A lysine juts from a strand of the target, mRNA interferase, beside a patch of hydrophobic side chains. A helical minibinder of 64 residues is modelled against this surface. All structures and binding changes here are computed predictions, not measurements.

Target sequence: MKRGYVYLANLNPTKGAEINKIRPVVIVSNDINNQYADTVTIVPITSGNVQKIYPFEVKIPKDIANLDKDSKAKANQIRTIDKSRIVKEIGKLPDDITKKIEYAISVHLDLNIG

Starting binder: GGYGREESEDVRDLMYYIARLARKIEDPEELIRVLEKILSMTENPEIRAFLRSHLRRARRRARQ

Co-folded model of the target and the binder:
């Protein structure tokens, strides 16, 4: 598993058993963690509500990373998950989009990285 | 609100990714493992039926 790569992942249960969500995620944890730890940190990707892009979200045009539709990464839903939830790699984000996701994470977490 | 709408689109999106994986994974034994993993992760009857259809085809290919 590698930082900046998009995977299909099981995000169920999130806050209750009624939500069954298997969706694309981008790994944002560092590659030392990704190689040796039992968990990875991800940002979910959705094709929903892409007309509204908040500062903690990043637009990902369709066909980038083999995504079917215009999508967005939702850094406000950043989550650490067990590697067993990862199903399969589906693509790779360009570096410029990965950097925008890093910025979106800093917005969500109120980090001063400038 | 947004989460309910998101679940409907998640089902269609997941069906797309399942179909894509079925085209991209050439080794039928690897495809079976991937599809069975997804099948273990969802209770949605549409997704389960879609997965079982792809599994039947992949299992036939693995026996040839």

The lysine is the target's K88, and the patch includes its L8, I22, P24, V87 and I90. Every change is made to the binder, on the best design so far, which is initially the starting sequence.

## Design 1: V34A

Q: Is the V34A variant predicted to retain less affinity than the starting binder?

A: Yes, far less, so the change is dropped. V34, on the binder's second helix, rests against the target's K88. With alanine, no reliable complex emerges, perhaps because a lone methyl group cannot support the lysine's long hydrocarbon stem.

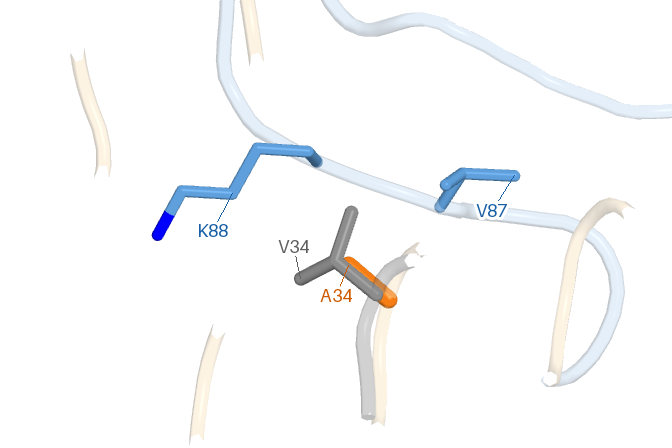
V34A near the target's V87 and K88, with the old side chain gray, the new one orange and target residues blue. Here and below, any dashes link polar atoms that lie close in one sampled model; the text counts only contacts that most of the models share.

## Design 2: L14M

Q: After L14M, how well is this binder expected to bind?

A: Far less well, so leucine stays. L14, on the first helix, nestles against the target's L8 and I22. Methionine is also hydrophobic, but it is unbranched and flexible, and its binding position is uncertain. Shape probably matters here.

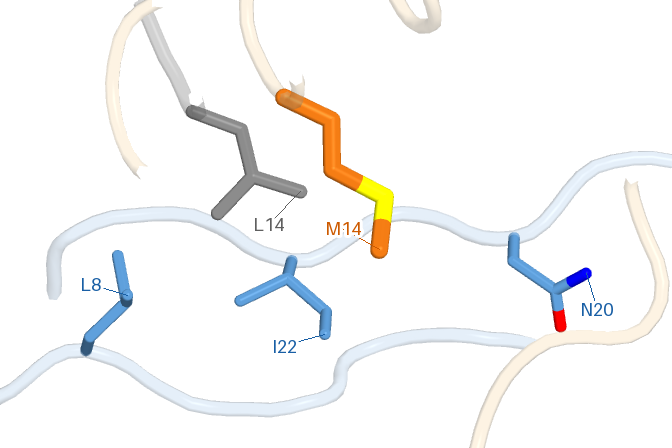
L14M beside the target's L8, N20 and I22.

## Design 3: E30Q

Q: In the model, does E30Q tighten or loosen the complex?

A: It loosens it greatly and is discarded. E30, on the second helix, forms a salt bridge with the target's K88. Glutamine has a similar shape but no charge, and yields no dependable arrangement, suggesting that the charge is what counts.

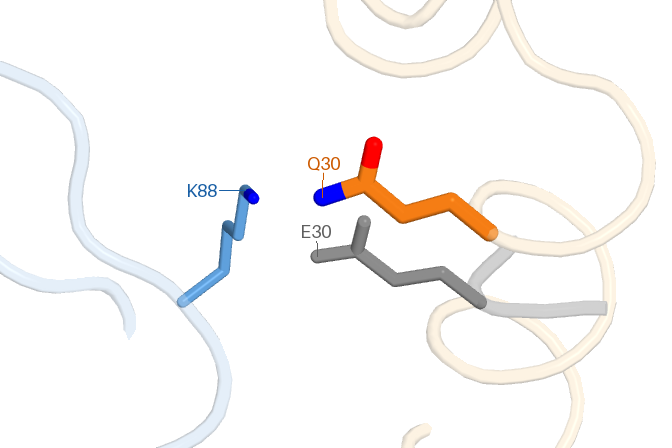
E30Q and the target's K88.

## Design 4: Y17F

Q: Does Y17F impair predicted binding?

A: Yes, severely, so tyrosine stays. Y17, on the first helix, lies against the target's L8, P24, L67 and I90 and hydrogen bonds to the backbone of D68. Phenylalanine cannot be placed with confidence, possibly because it lacks the hydroxyl that anchors the ring.

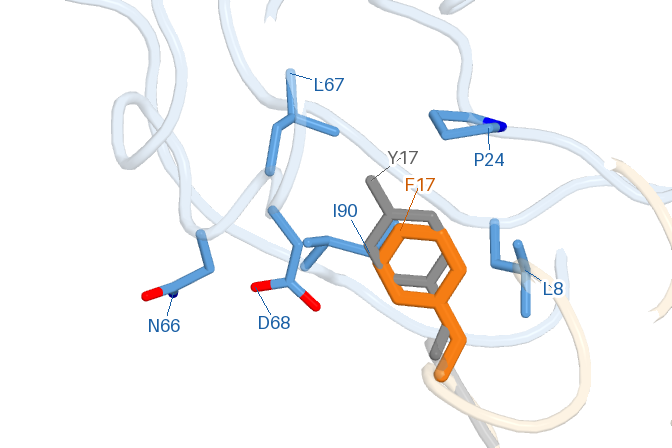
Y17F among the target's L8, P24, N66, L67, D68 and I90.

## Design 5: E30M

Q: What is the best estimate: does E30M strengthen, weaken or preserve binding?

A: It weakens binding sharply, by this estimate, and is set aside. Methionine could in principle lie along the target's K88, but no convincing complex results. Hydrophobic contact seems a poor substitute for the salt bridge.

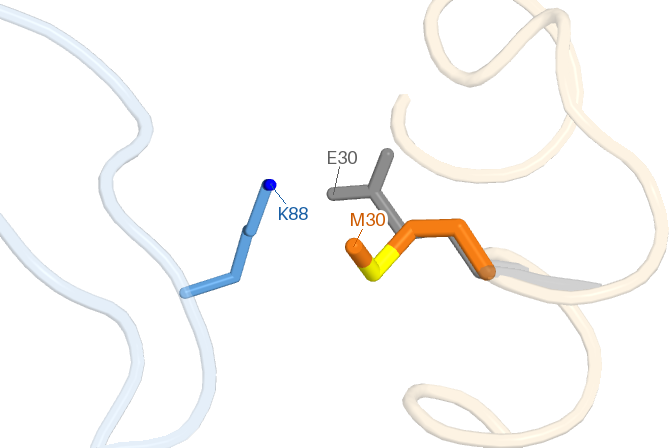
E30M near the target's K88, with the variant laid onto the earlier design's pose.

## Design 6: M41L

Q: Does the M41L variant retain less predicted affinity than the best design so far?

A: Yes, much less, so methionine stays. M41, on the second helix, touches the target's N10, R85 and V87. Leucine leaves the docking unresolved; its shorter, branched side chain may fit poorly where methionine can bend.

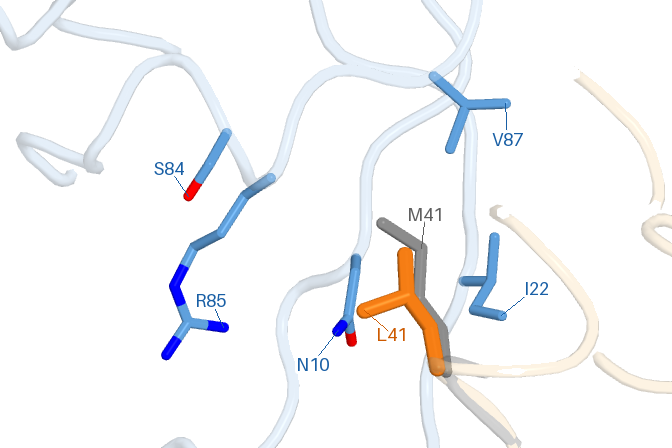
M41L, overlaid on the earlier design's pose, with the target's N10, I22, S84, R85 and V87.

## Design 7: E30A

Q: How well should the binder bind after E30A?

A: Far less well, the model predicts, and E30 is retained. Alanine removes the salt bridge to the target's K88 and gives no trustworthy complex. Polar, hydrophobic and small replacements all fare badly, pointing to the negative charge they all lack.

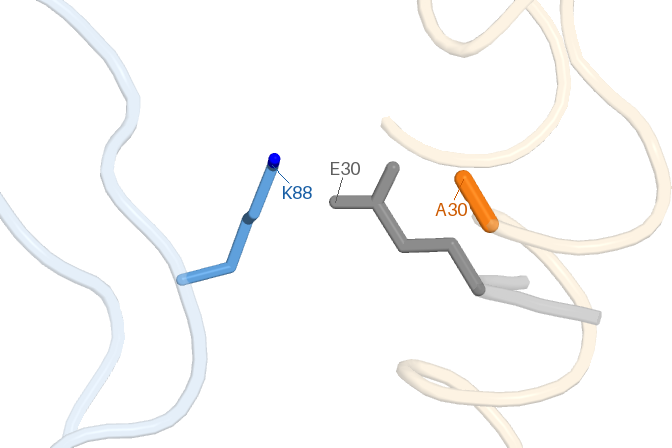
E30A facing the target's K88.

## Design 8: L21F

Q: Does L21F tighten or loosen the modelled complex?

A: It tightens it greatly, and this becomes the best design so far. Leucine, on the first helix, touches only the target's K88. Phenylalanine keeps that contact and reaches L8 and I90, while the binder's Y17 loses touch with L8. The broader ring probably covers hydrophobic surface that leucine cannot reach.

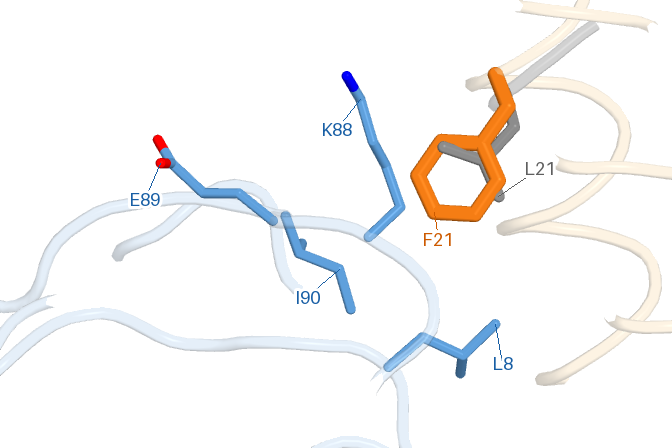
L21F beside the target's L8, K88, E89 and I90.

## Design 9: L14F

Q: Is L14F predicted to impair binding?

A: Yes, badly, so it is not kept. Leucine's fit against the target's L8 and I22 gives way to an uncertain complex. With both methionine and phenylalanine faring poorly, this spot appears to need leucine's particular shape.

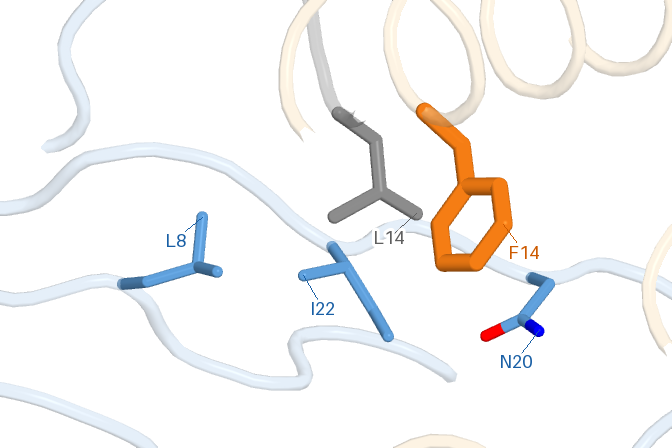
L14F next to the target's L8, N20 and I22.

## Design 10: R20K

Q: By the model's estimate, does R20K strengthen, weaken or preserve binding?

A: It weakens binding and is dropped. R20, on the first helix, both rests on and hydrogen bonds to the target's N66. Lysine keeps only a hydrogen bond to that residue's backbone, and the binder's Y17 loses its hold on L67 and D68. A broad, flat side chain may seat this region better.

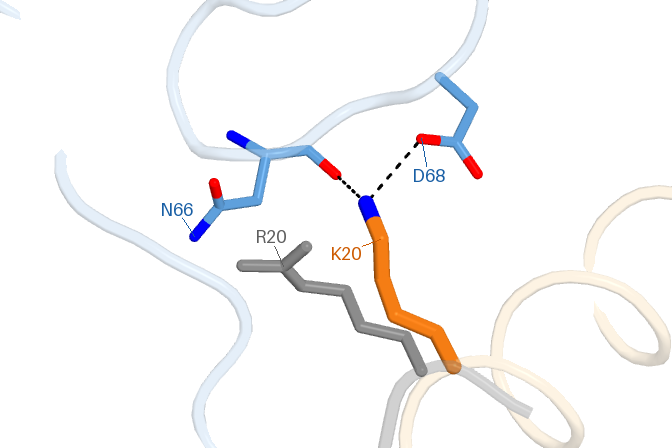
R20K with the target's N66 and D68.

## Design 11: I25E

Q: Is the I25E variant expected to retain less affinity than the best design so far?

A: No, about the same, and it is not adopted. In the loop after the first helix, isoleucine's packing against the target's K88 is exchanged for a salt bridge. Another acid may add little when the binder's E30 already pairs with that lysine.

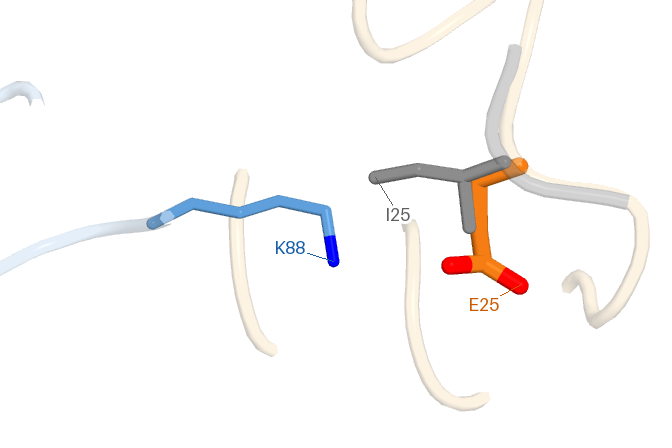
I25E near the target's K88.

## Design 12: F21V

Q: After F21V, how well does the binder bind in the model?

A: Far less well, so phenylalanine stays. Its ring spans the target's L8, K88 and I90, whereas valine gives no settled binding position. Valine is probably too short for that span, and it is also less suited to a helix.

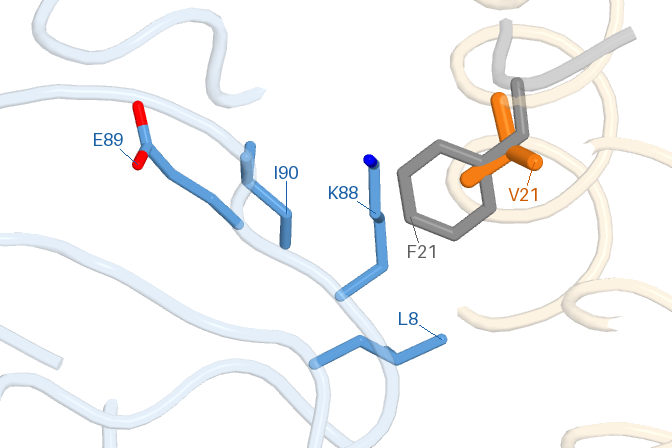
F21V, superimposed on the earlier design's pose, with the target's L8, K88, E89 and I90.

## Design 13: D13E

Q: Is the computed complex tighter or looser with D13E?

A: Tighter, and the change is carried forward alongside L21F. Aspartate, on the first helix, hydrogen bonds to the target's S47 and pairs with K69, but sits near the like-charged D68. Glutamate only grazes P24, S47 and D68, and the binder's Y17 regains L8. Eased repulsion and a better-seated tyrosine may outweigh the lost polar bonds.

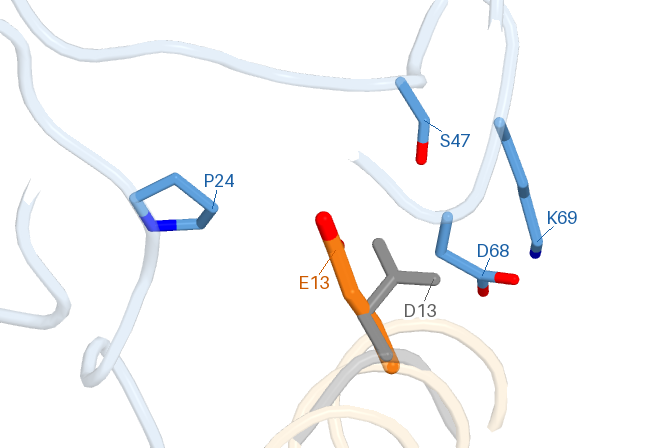
D13E among the target's P24, S47, D68 and K69.

## Design 14: I25H

Q: Does I25H impair modelled binding?

A: No, binding is left about the same, and isoleucine stays. Histidine gives up the contact with the target's K88 and finds no lasting partner. Together with I25E, this suggests that the loop position contributes little.

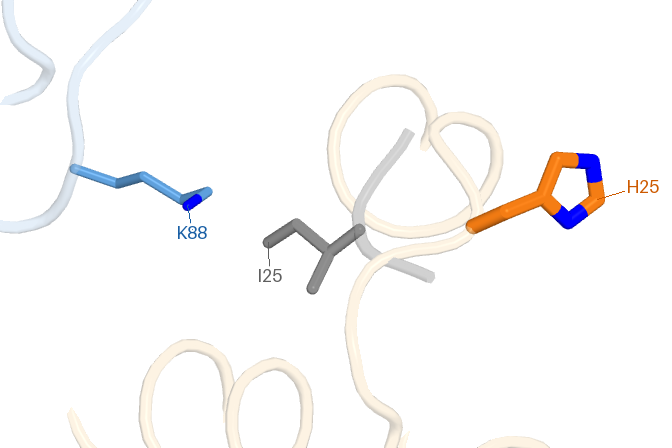
I25H and the target's K88.

## Design 15: Y17F

Q: With L21F and D13E in place, is Y17F estimated to strengthen, weaken or preserve binding?

A: It weakens binding, and tyrosine is kept. The ring still meets the target's L8, P24 and I90, but loses L67 and the hydrogen bond to D68's backbone. The binder's F21 also loses I90, while E13 settles against P24. The predicted cost is smaller than before, but again suggests that the hydroxyl positions the ring.

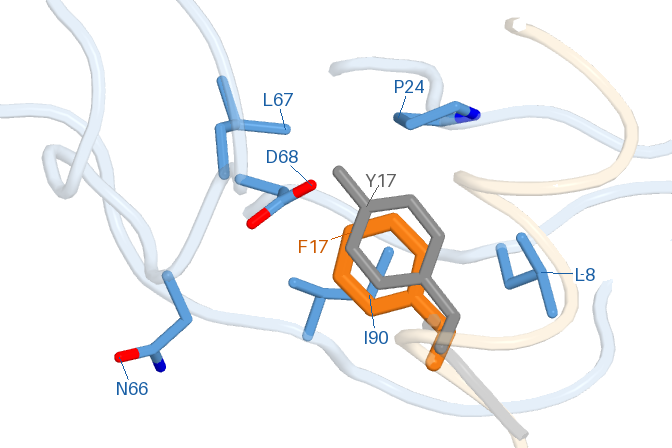
Y17F with the target's L8, P24, N66, L67, D68 and I90.

## Design 16: R20Y

Q: Does the R20Y variant retain less computed affinity than the best design so far?

A: No, it holds more, and R20Y joins L21F and D13E. Like arginine, tyrosine lies against the target's N66 and hydrogen bonds to it, but it adds a hydrogen bond to the backbone of I90. A flat ring with a polar tip seems well suited to linking the two.

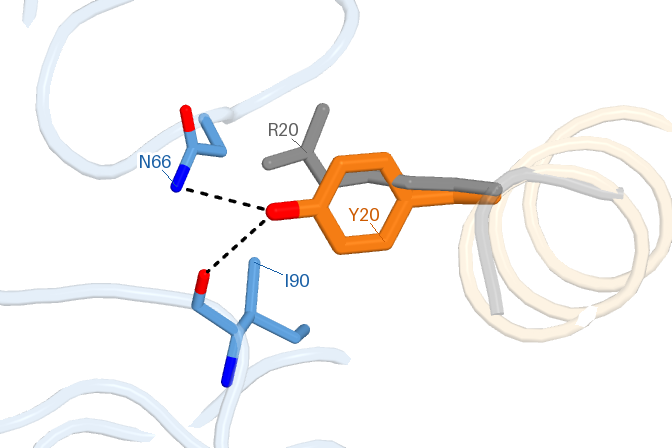
R20Y with the target's N66 and I90.

## Design 17: H54E

Q: How well is the binder predicted to bind after H54E?

A: Less well, so histidine stays. Neither residue, on the third helix, makes lasting contact with the target, so the contacts do not explain the result.

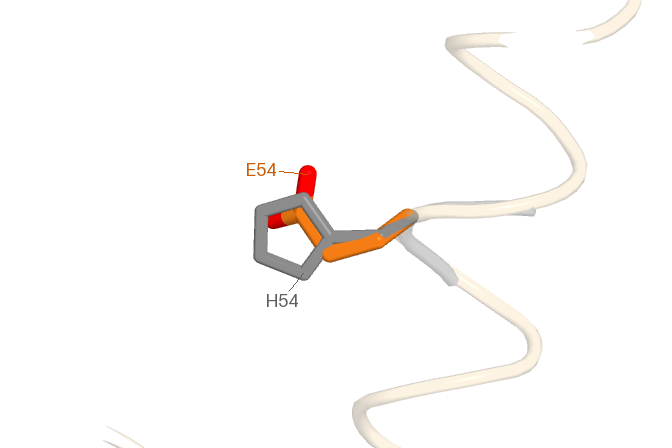
H54E, with no target residue close enough to be drawn.

## Design 18: I47A

Q: In the model, does I47A tighten or loosen the complex?

A: It loosens it and is discarded. I47, on the third helix, leans on the target's I19, which alanine no longer reaches. The binder's T42 gains a hydrogen bond to N20, but L14 loses the target's L8 and Y17 loses L67. Removing this hydrophobic support may shift the whole binder.

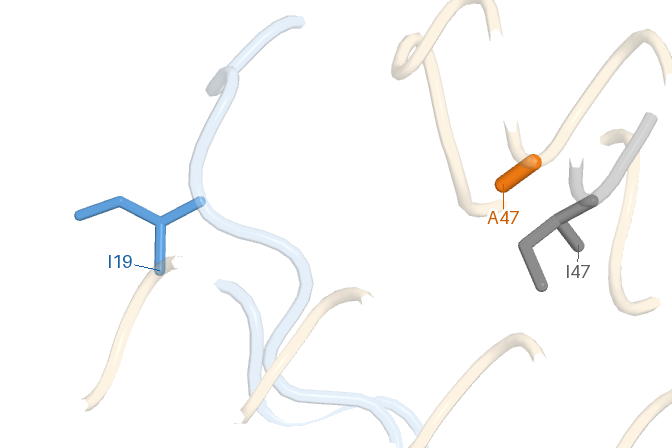
I47A opposite the target's I19.

## Design 19: K24R

Q: Is K24R expected to impair binding?

A: Yes, and lysine stays. K24, on the first helix, has no stable target contact. Arginine forms a salt bridge with the target's D68, and the binder's Y16 and Y20 gain hydrogen bonds to D68 and N66's backbone, respectively. However, L14 loses the target's L8, and Y17 loses L67 and its bond to D68's backbone. The new polar contacts appear to cost more valuable central ones.

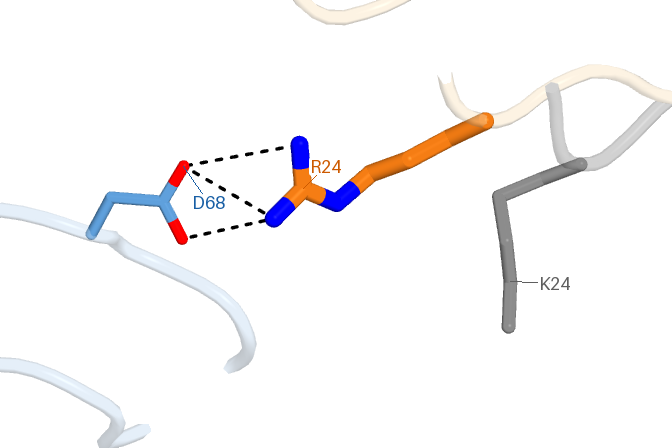
K24R beside the target's D68.

## What the target wants

The best design overall is design 16, combining D13E, R20Y and L21F. It is predicted to bind far better than the starting binder, with a confidently modelled interface.

Final binder: GGYGREESEDVRELMYYIAYFARKIEDPEELIRVLEKILSMTENPEIRAFLRSHLRRARRRARQ

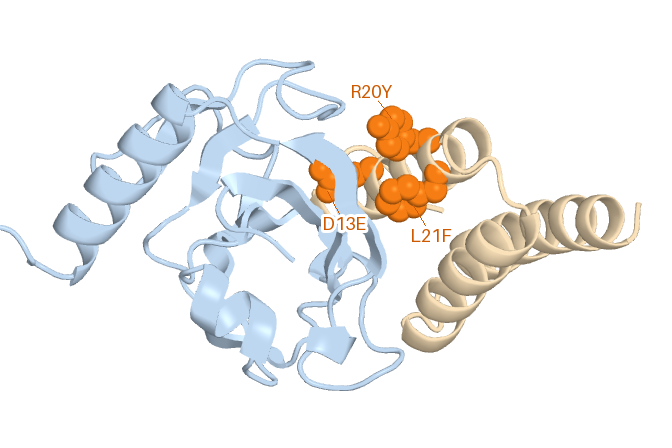
The final complex, with the target pale blue, the binder pale orange and side chains that differ from the start as orange spheres.

The predictions favor a binder that covers the hydrophobic patch with closely fitted side chains: leucine at 14 against the target's L8 and I22, phenylalanine at 21 across L8, K88 and I90, and methionine at 41 against N10, R85 and V87. They favor tyrosines at 17 and 20, whose rings pack while their hydroxyls can reach the target's backbone at D68 and I90.

Around the target's K88, the model prefers a negative charge at binder position 30 and valine's bulk at 34, while position 25 is tolerant. Toward the edges, it prefers glutamate over aspartate at 13, isoleucine at 47 against the target's I19 and, for unclear reasons, histidine over glutamate at 54.

The predictions argue against shrinking the hydrophobic contacts, reshaping L14 or M41, neutralizing E30 or removing Y17's hydroxyl. Extra salt bridges bring no predicted gain at 24 or 25, and are best avoided where they disturb the central packing.